The starting design was a nanobody of 123 residues, modelled against an ArpU family transcriptional regulator.

Target sequence: MVLDEIETARRAYYFLKSYKSLHTLAERKNERGAFKDKAVELVTEIEAYRDNLDEVKREIFANLFTKKPKETKKLCDLYKVLCVDKIEYRHLKTEILLDFAKSYRKGALLVYKT

Starting design: EVQLVESGGGLVKPGGSLRLSCAASGRYFRFYSMAWFRQAPGKEREFVSAITKDGSTEYADSVKGRFTISRDNAKNSLYLQMNSLRAEDTAVYYCAALLSITNIDDPEFVTYWGQGTLVTVSS

In silico complex, binder last:
């Protein structure tokens, strides 16, 4: 089986974009149930992955997925803070997405070419 | 994409020394933790040593005090200085690049592998 890196990265990206909605649900004080418990579980897993990344990769991941909107840096500012250029940023972003897809729940987000 | 090419392997007598090198292609070397693994005939690939992108090092117990890992980000190169070599160090040595800093001794978390260089320690 051959990994479809483009589709794998895309699936991981859209999954991770759900973090903010999951985090909002996980933080609700007046709600109980399996749906909230699942949100807490997923948020915990995403945050654990983020926190195991080194500083540069963690900041890229956080800026894409886990920062609050007011804390999100524009890419031009992010490049300066991290001492990376656009090409290096794009490489790291793709590598992080593929690595997350491999790590998350034993490869649940991996997509293979038919 | 990162390609890794090892060199410096060869035949050496017990007690001798070798220095392995790994050249990384492209412009991404500085972002990766790097490691050496080795595989003896009929055995599984085993962790030898790792160095994080920030310079922190780890060693397998069997090589501590004899091997020294280092990196040169300007040359996109990883090194392993091997001293006081023993017959049990005979193996194919692999350069490895990893994104993770927490599973650097686990081959399942390696992102890129080199093709390997043979080290033979024999009289």
């Amino acid at each position: 089986m051959v990994l479809d890196e483009i589709e794998t990265a895309r699936r991981a990206y859209y999954f991770l974009k759900s973090y903010k909605s999951l985090h909002t649900l996980a933080e609700r004080k007046n709600e109980r149930g399996a749906f909230k418990d699942k949100a807490v579980e997923l948020v915990t897993e995403i945050e654990a992955y983020r926190d195991n990344l080194d500083e540069v990769k963690r900041e890229i991941f956080a800026n894409l997925f886990t920062k609050k909107p007011k804390e999100t840096k524009k890419l031009c500012d992010l490049y300066k803070v991290l001492c990376v250029d656009k090409i290096e940023y794009r490489h790291l972003k793709t590598e992080i997405l593929l690595d997350f897809a491999k790590s998350y729940r034993k490869g649940a987000l991996l997509v293979y070419k038919t | 994409e990162v390609q890794l090419v090892e060199s410096g392997g060869g035949l050496v007598k017990p007690g001798g020394s070798l220095r392995l090198s790994c050249a990384a292609s492209g412009r991404y070397f500085r972002f990766y933790s790097m490691a050496w693994f080795r595989q003896a005939p009929g055995k599984e690939r085993e962790f030898v040593s790792a160095i994080t992108k920030d310079g922190s090092t780890e060693y397998a117990d069997s090589v501590k005090g004899r091997f020294t890992i280092s990196r040169d980000n300007a040359k996109n190169s990883l090194y392993l200085q091997m001293n006081s070599l023993r017959a049990e160090d005979t193996a194919v040595y692999y350069c490895a690049a990893l994104l993770s800093i927490t599973n650097i001794d686990d081959p399942e978390f390696v992102t890129y592998w080199g093709q390997g260089t043979l080290v033979t320690v024999s009289s």

Residues are numbered sequentially along each chain, not by an antibody scheme. The binder sat across a largely helical surface. Its CDR1 loop lay along the target's C83 to E95, its CDR2 touched the target's D54, and its CDR3 stretched from the target's N52 to E95 and D99.

Binding was never measured, and all structures and outcomes here are computed predictions. Each step made one replacement in the incumbent, the best design so far, and only a replacement that ranked higher was carried forward.

## Step 1: position 53

K to T at position 53 shortened a CDR2 lysine that rested against the target's D54. The binder was predicted to grip the target more tightly than the starting design did, and became the incumbent. T53 hydrogen-bonded to D54, while the binder's I101 and T102 gained hydrogen bonds to the target's N52. The smaller side chain may have let CDR3 settle closer.

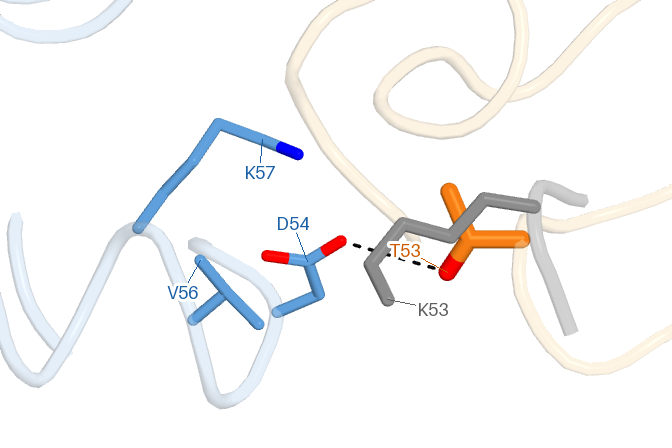
K to T at position 53, with the old side chain gray, the new one orange, and target residues D54, V56 and K57 blue. Throughout, dashed lines are the polar contacts of just the one model drawn; only those that persist from model to model count as bonds in the text.

## Step 2: position 100

S to R at position 100 removed a CDR3 serine that hydrogen-bonded to the backbone of the target's N52. Predicted binding improved, and the replacement was kept. R100 lay against N52 without that bond. Its long, positive side chain probably suited a site bordered by acidic residues, although no new salt bridge appeared.

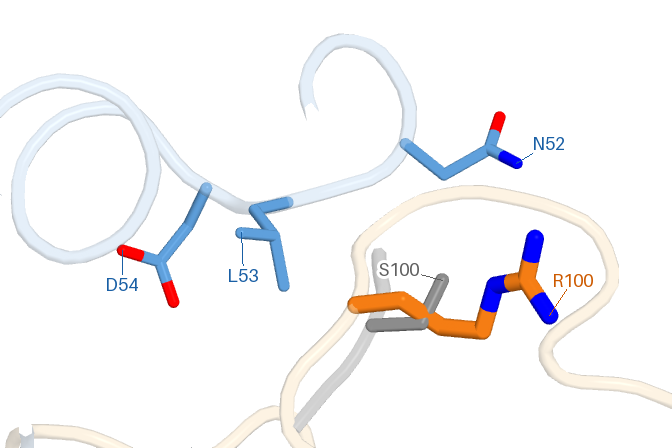
S to R at position 100, beside target residues N52, L53 and D54.

## Step 3: position 99

L to K at position 99 put a charge where leucine had nestled against the target's K57, E95 and D99. Benchmarked against the incumbent, the variant ranked far lower for predicted binding. K99 only grazed the target, and the binder's F31 lost its backbone hydrogen bond to K57. New contacts elsewhere did not compensate, suggesting that this spot needed nonpolar bulk despite its charged surroundings.

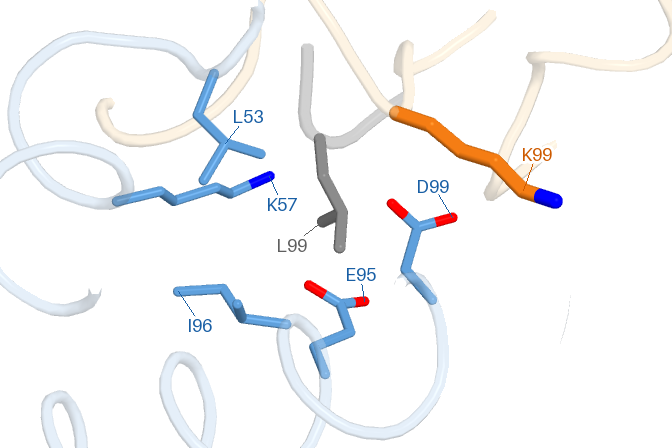
L to K at position 99, among target residues L53, K57, E95, I96 and D99.

## Step 4: position 28

Y to P at position 28 removed a CDR1 aromatic ring lying on the target's E88 and H91. With proline in place, the binder was predicted to underperform the incumbent. P28 scarcely reached E88, and the neighbouring R27 lost its salt bridges to the target's D85 and E88. Proline offered less surface and may also have bent the loop.

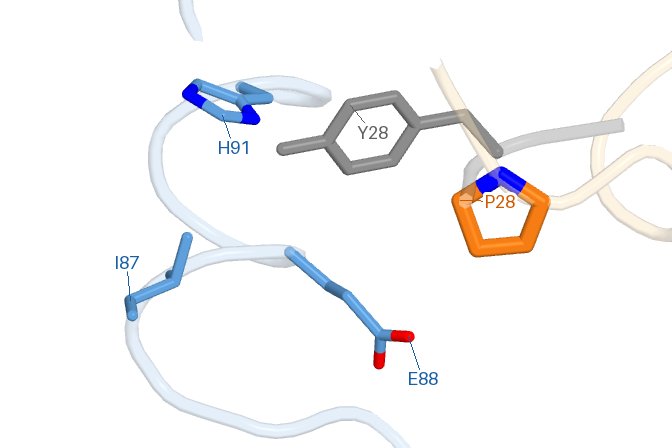
Y to P at position 28, with target residues I87, E88 and H91.

## Step 5: position 100

R to F at position 100 exchanged the arginine resting on the target's N52 for an aromatic ring. The binder was expected to hold the target far more loosely than the incumbent did. Yet F100 touched the target's Y49, N52, L53 and D99, so the extent of contact did not explain the result. Losing the charge and placing a nonpolar ring beside D99 may both have been costly.

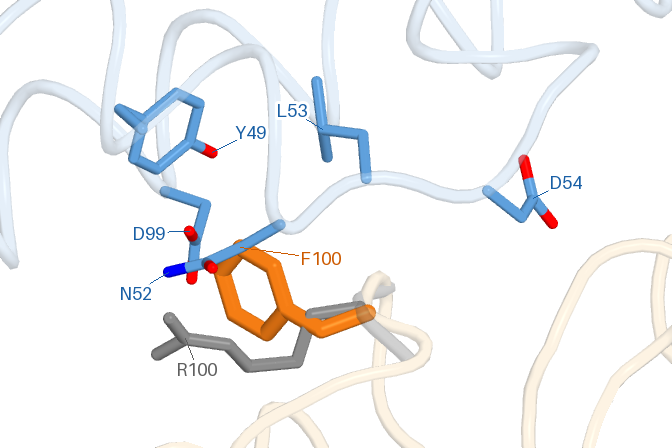
R to F at position 100, near target residues Y49, N52, L53 and D99.

## Step 6: position 31

F to K at position 31 replaced a ring set against the target's V56, V84, E88 and L92, on a residue whose backbone hydrogen-bonded to the target's K57. Computed binding deteriorated sharply. The variant could not be placed reliably, so its contacts were unknown, but this mostly hydrophobic patch was probably a poor home for a charge.

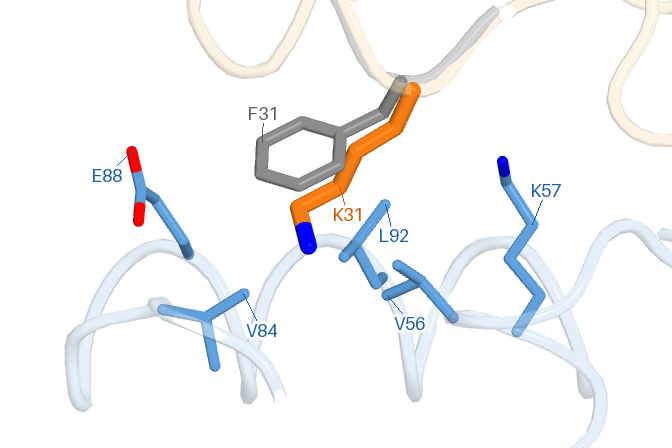
F to K at position 31, laid onto the earlier design's pose, with target residues V56, V84, E88 and L92.

## Step 7: position 28

Y to I at position 28 substituted a branched aliphatic chain for the ring on the target's E88 and H91. The variant ranked below the incumbent for predicted binding. I28 kept only H91, and the binder's Y112 no longer packed against the target's E95. Hydrophobicity alone apparently could not stand in for a broad, flat ring.

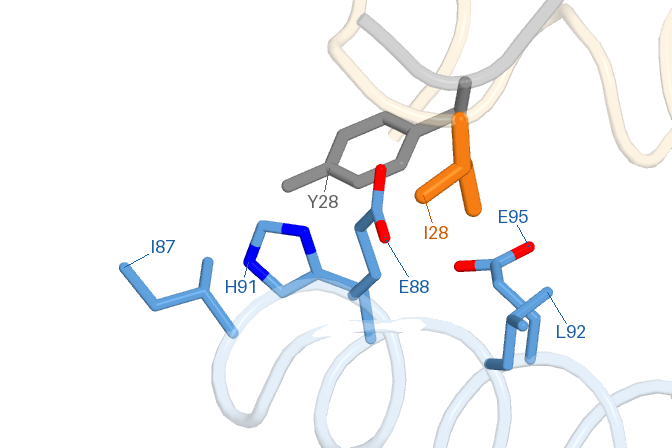
Y to I at position 28, facing target residues I87, E88, H91 and E95.

## Step 8: position 100

R to G at position 100 deleted the side chain that leaned on the target's N52. With glycine there, the modelled binder fell short of the incumbent. G100 made no lasting contact with the target, and the added backbone freedom may have made the loop costlier to order.

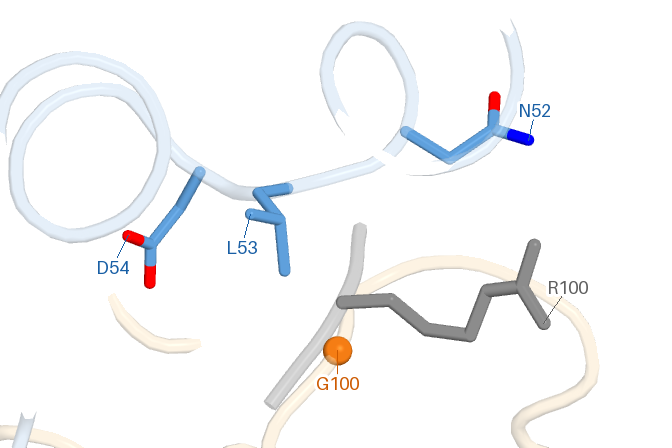
R to G at position 100, with target residues N52, L53 and D54.

## Step 9: position 101

I to G at position 101 pared down a residue that covered the target's L53 and D54 and shared a backbone hydrogen bond with its N52. The predicted grip was looser than the incumbent's. The backbone bond survived, but the side-chain packing vanished, as did that of the binder's T102 on N52. Isoleucine thus seemed to contribute beyond its main chain.

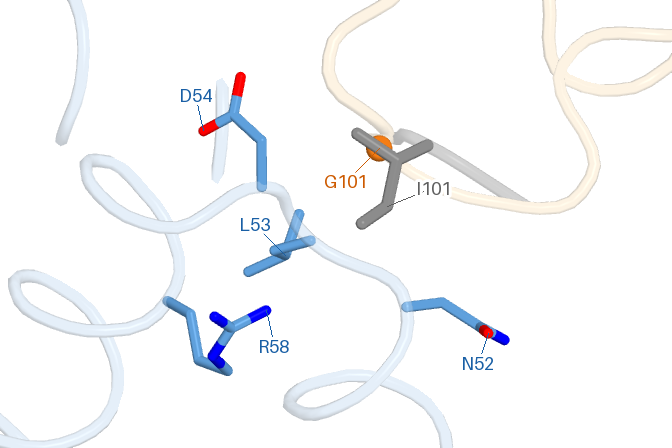
I to G at position 101, near target residues N52, L53, D54 and R58.

## Step 10: position 30

R to N at position 30 replaced an arginine that formed a salt bridge with the target's E88 and a hydrogen bond to the backbone of its C83. Predicted binding deteriorated greatly. N30 held neither partner, presumably because it lacked both the reach and the charge.

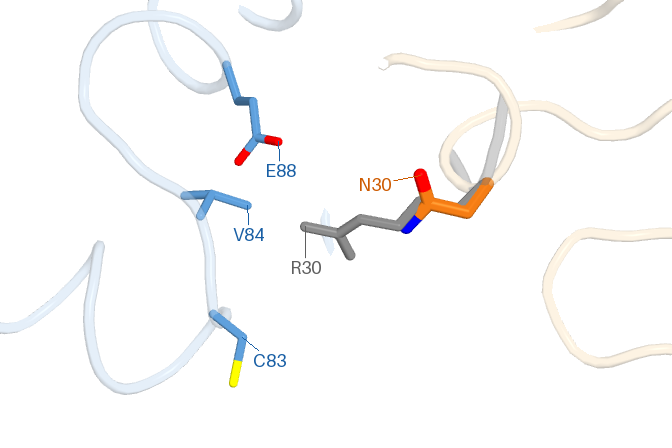
R to N at position 30, beside target residues C83, V84 and E88.

## Step 11: position 28

Y to F at position 28 took the hydroxyl off the ring that met the target's E88 and H91. Set against the incumbent, the variant ranked higher for predicted binding and succeeded it. F28 retained both contacts and added the target's I87. A wholly nonpolar ring probably sat more comfortably beside that isoleucine.

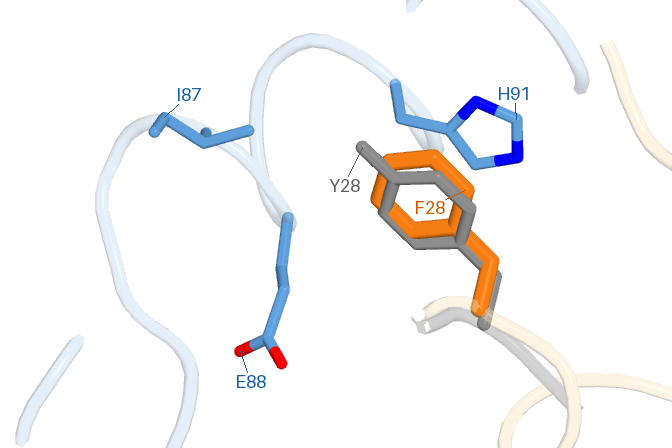
Y to F at position 28, with target residues I87, E88 and H91.

## Step 12: position 100

R to N at position 100 put a short, neutral amide where arginine had met the target's N52. With this replacement, the binder was predicted to underperform the incumbent by a wide margin. N100 still touched N52, but the binder's I101 lost contact with the target's L53. Merely touching N52 appeared insufficient, and arginine's length or charge probably mattered.

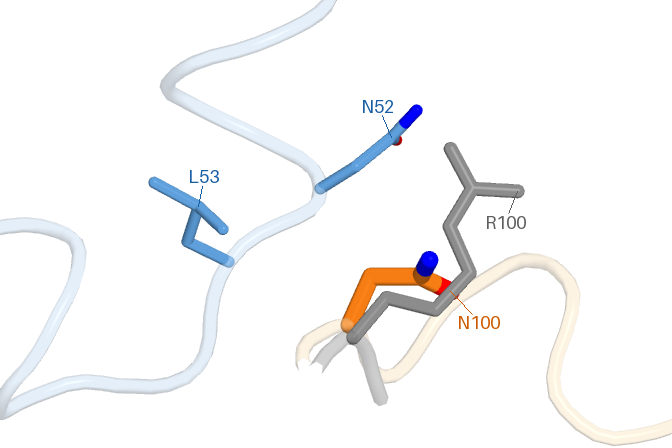
R to N at position 100, next to target residues N52 and L53.

## Step 13: position 28

F to V at position 28 shrank the side chain spanning the target's I87, E88 and H91. The binder was expected to grip less tightly than the incumbent. V28 reached only H91, and the adjacent R27 stopped packing against E88, though the binder's L99 picked up the target's I96. Like isoleucine, valine seemed too compact to cover this helical face.

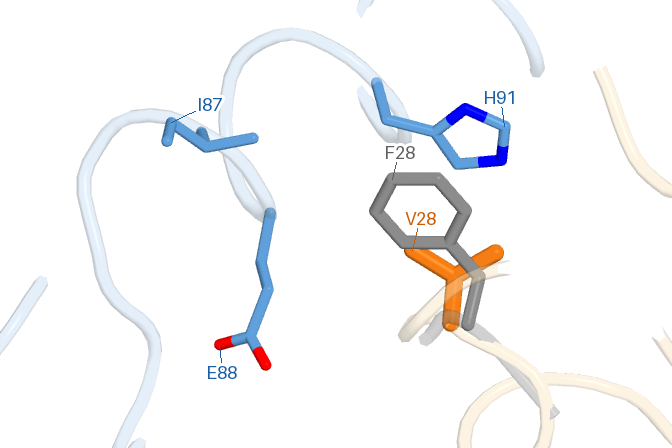
F to V at position 28, facing target residues I87, E88 and H91.

## Step 14: position 100

R to P at position 100 exchanged the arginine on the target's N52 for a residue that constrains the backbone. Modelled binding deteriorated severely. No dependable pose emerged, so contacts offered no explanation. Proline may have distorted the stretch through which the binder's I101 paired with the target's backbone.

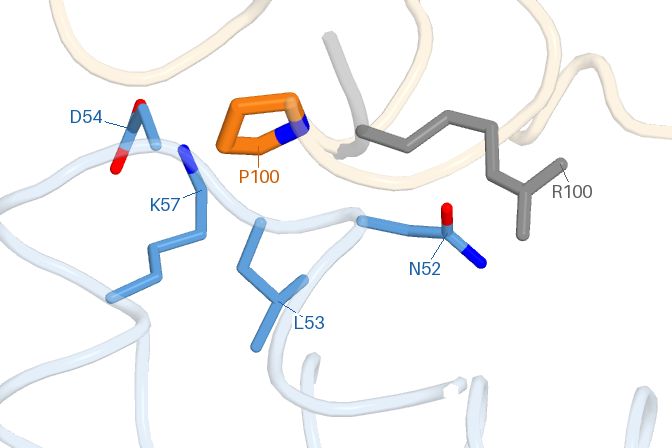
R to P at position 100, laid onto the earlier design's pose, with target residues N52, L53, D54 and K57.

## Step 15: position 111

T to G at position 111 removed a CDR3 side chain that only brushed the target's E95 and D99. Compared with the incumbent, the variant ranked far lower for predicted binding. Its placement was uncertain, and such faint contacts hardly accounted for the loss. The branched threonine may have helped CDR3 keep its shape.

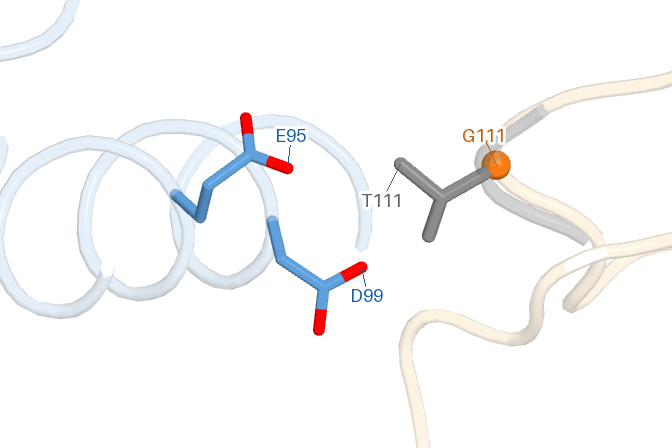
T to G at position 111, laid onto the earlier design's pose, with target residues E95 and D99.

## Step 16: position 27

R to Q at position 27 neutralized a residue that formed salt bridges with the target's D85 and E88. With glutamine in place, the binder trailed far behind the incumbent in the prediction. Q27 made only glancing contact with E88. A new salt bridge from the binder's R100 to the target's D99 apparently could not make up for the lost pair.

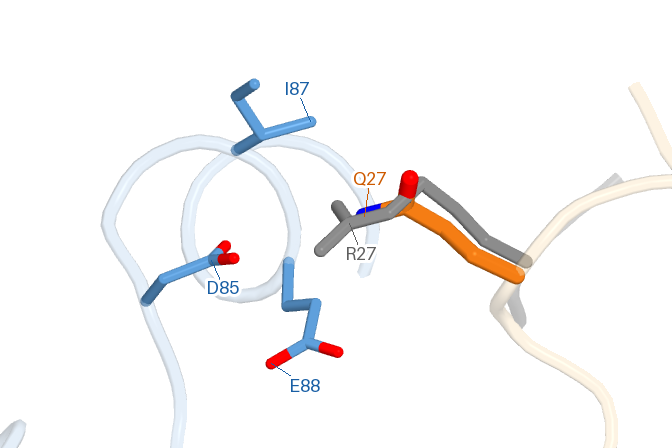
R to Q at position 27, near target residues D85, I87 and E88.

## Step 17: position 28

F to R at position 28 placed a flexible cation where the ring had covered the target's I87, E88 and H91. The computed grip was far looser than the incumbent's. R28 touched H91 and formed a salt bridge with the target's E95, but the binder's R27 lost both of its own. Reaching for E95 may have drawn CDR1 out of position.

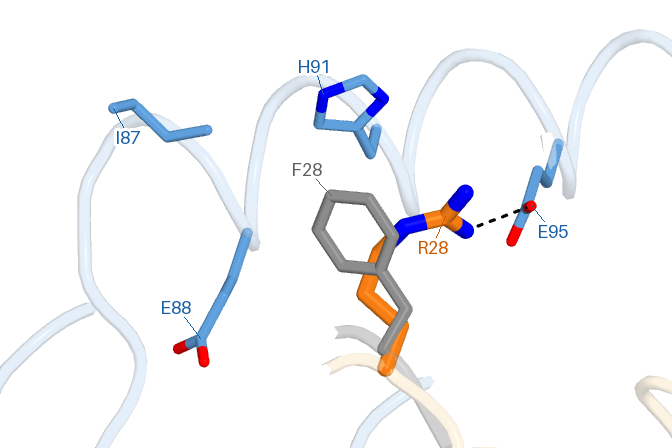
F to R at position 28, with target residues I87, E88, H91 and E95.

## Step 18: position 31

F to M at position 31 substituted a flexible nonpolar chain for the ring against the target's V84, E88 and L92. Predicted binding deteriorated greatly. M31 kept the same partners, but the binder's F28 lost the target's I87, and the binder's L99 lost a backbone hydrogen bond to the target's K57. Together with the lysine variant, this suggested a need for the ring's rigid shape as well as its hydrophobicity.

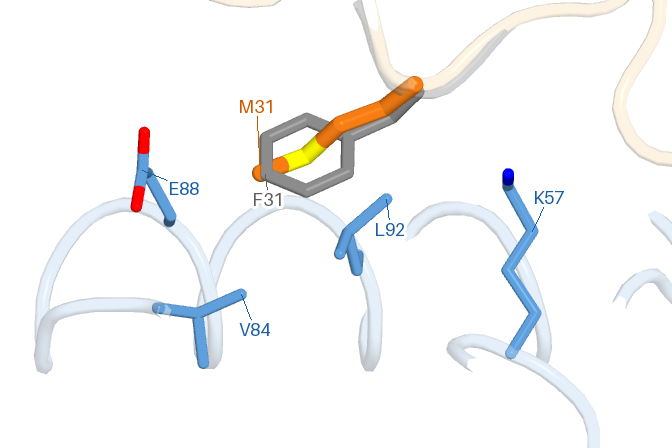
F to M at position 31, among target residues K57, V84, E88 and L92.

## Step 19: position 112

Y to E at position 112 replaced a tyrosine that both lay against and hydrogen-bonded to the target's E95. The variant ranked far below the incumbent for predicted binding. E112 found no stable partner, although the binder's R100 gained a salt bridge to the target's D99. The new carboxylate could not donate the hydrogen bond and was probably repelled by E95.

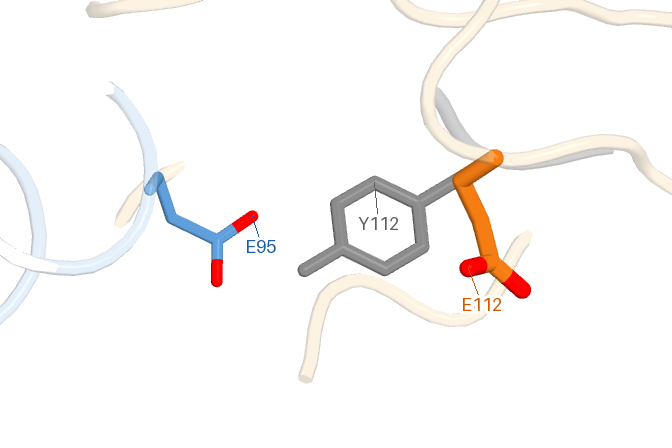
Y to E at position 112, opposite target residue E95.

## What the predictions favored

The best design was that of step 11, which carried F28, T53 and R100. It ranked far above the start for predicted binding, and its interface was modelled with confidence.

Final design: EVQLVESGGGLVKPGGSLRLSCAASGRFFRFYSMAWFRQAPGKEREFVSAITTDGSTEYADSVKGRFTISRDNAKNSLYLQMNSLRAEDTAVYYCAALLRITNIDDPEFVTYWGQGTLVTVSS

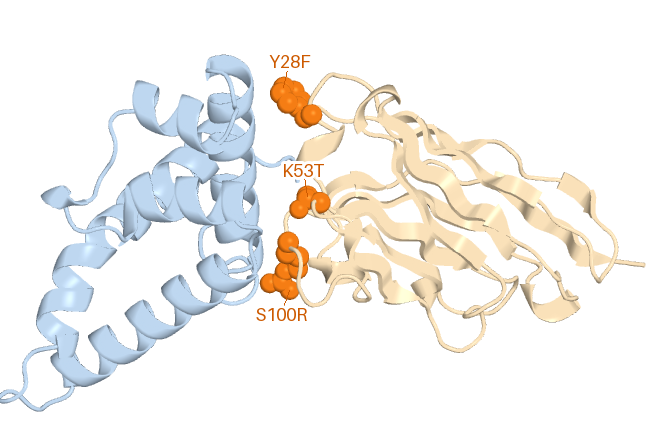
The whole final complex, with the target pale blue, the binder pale orange, and the side chains that differ from the start as orange spheres.

In CDR1, the predictions favored arginines at positions 27 and 30, facing the acidic patch of the target's D85 and E88. Beside them they favored phenylalanines, at position 28 across the target's I87 and H91 and at position 31 against its V84 and L92. In CDR2, a small hydrogen-bonding threonine at position 53 suited the target's D54 better than lysine did.

In CDR3, they favored nonpolar side chains at positions 99 and 101, arginine at 100, threonine at 111 despite its slight contact, and tyrosine at 112 to engage the target's E95. They disfavored charges at the packing positions 28, 31 and 99, non-aromatic substitutes for the two phenylalanines, neutral substitutes for the arginines, an acid facing the target's E95, and glycine or proline wherever either was tried.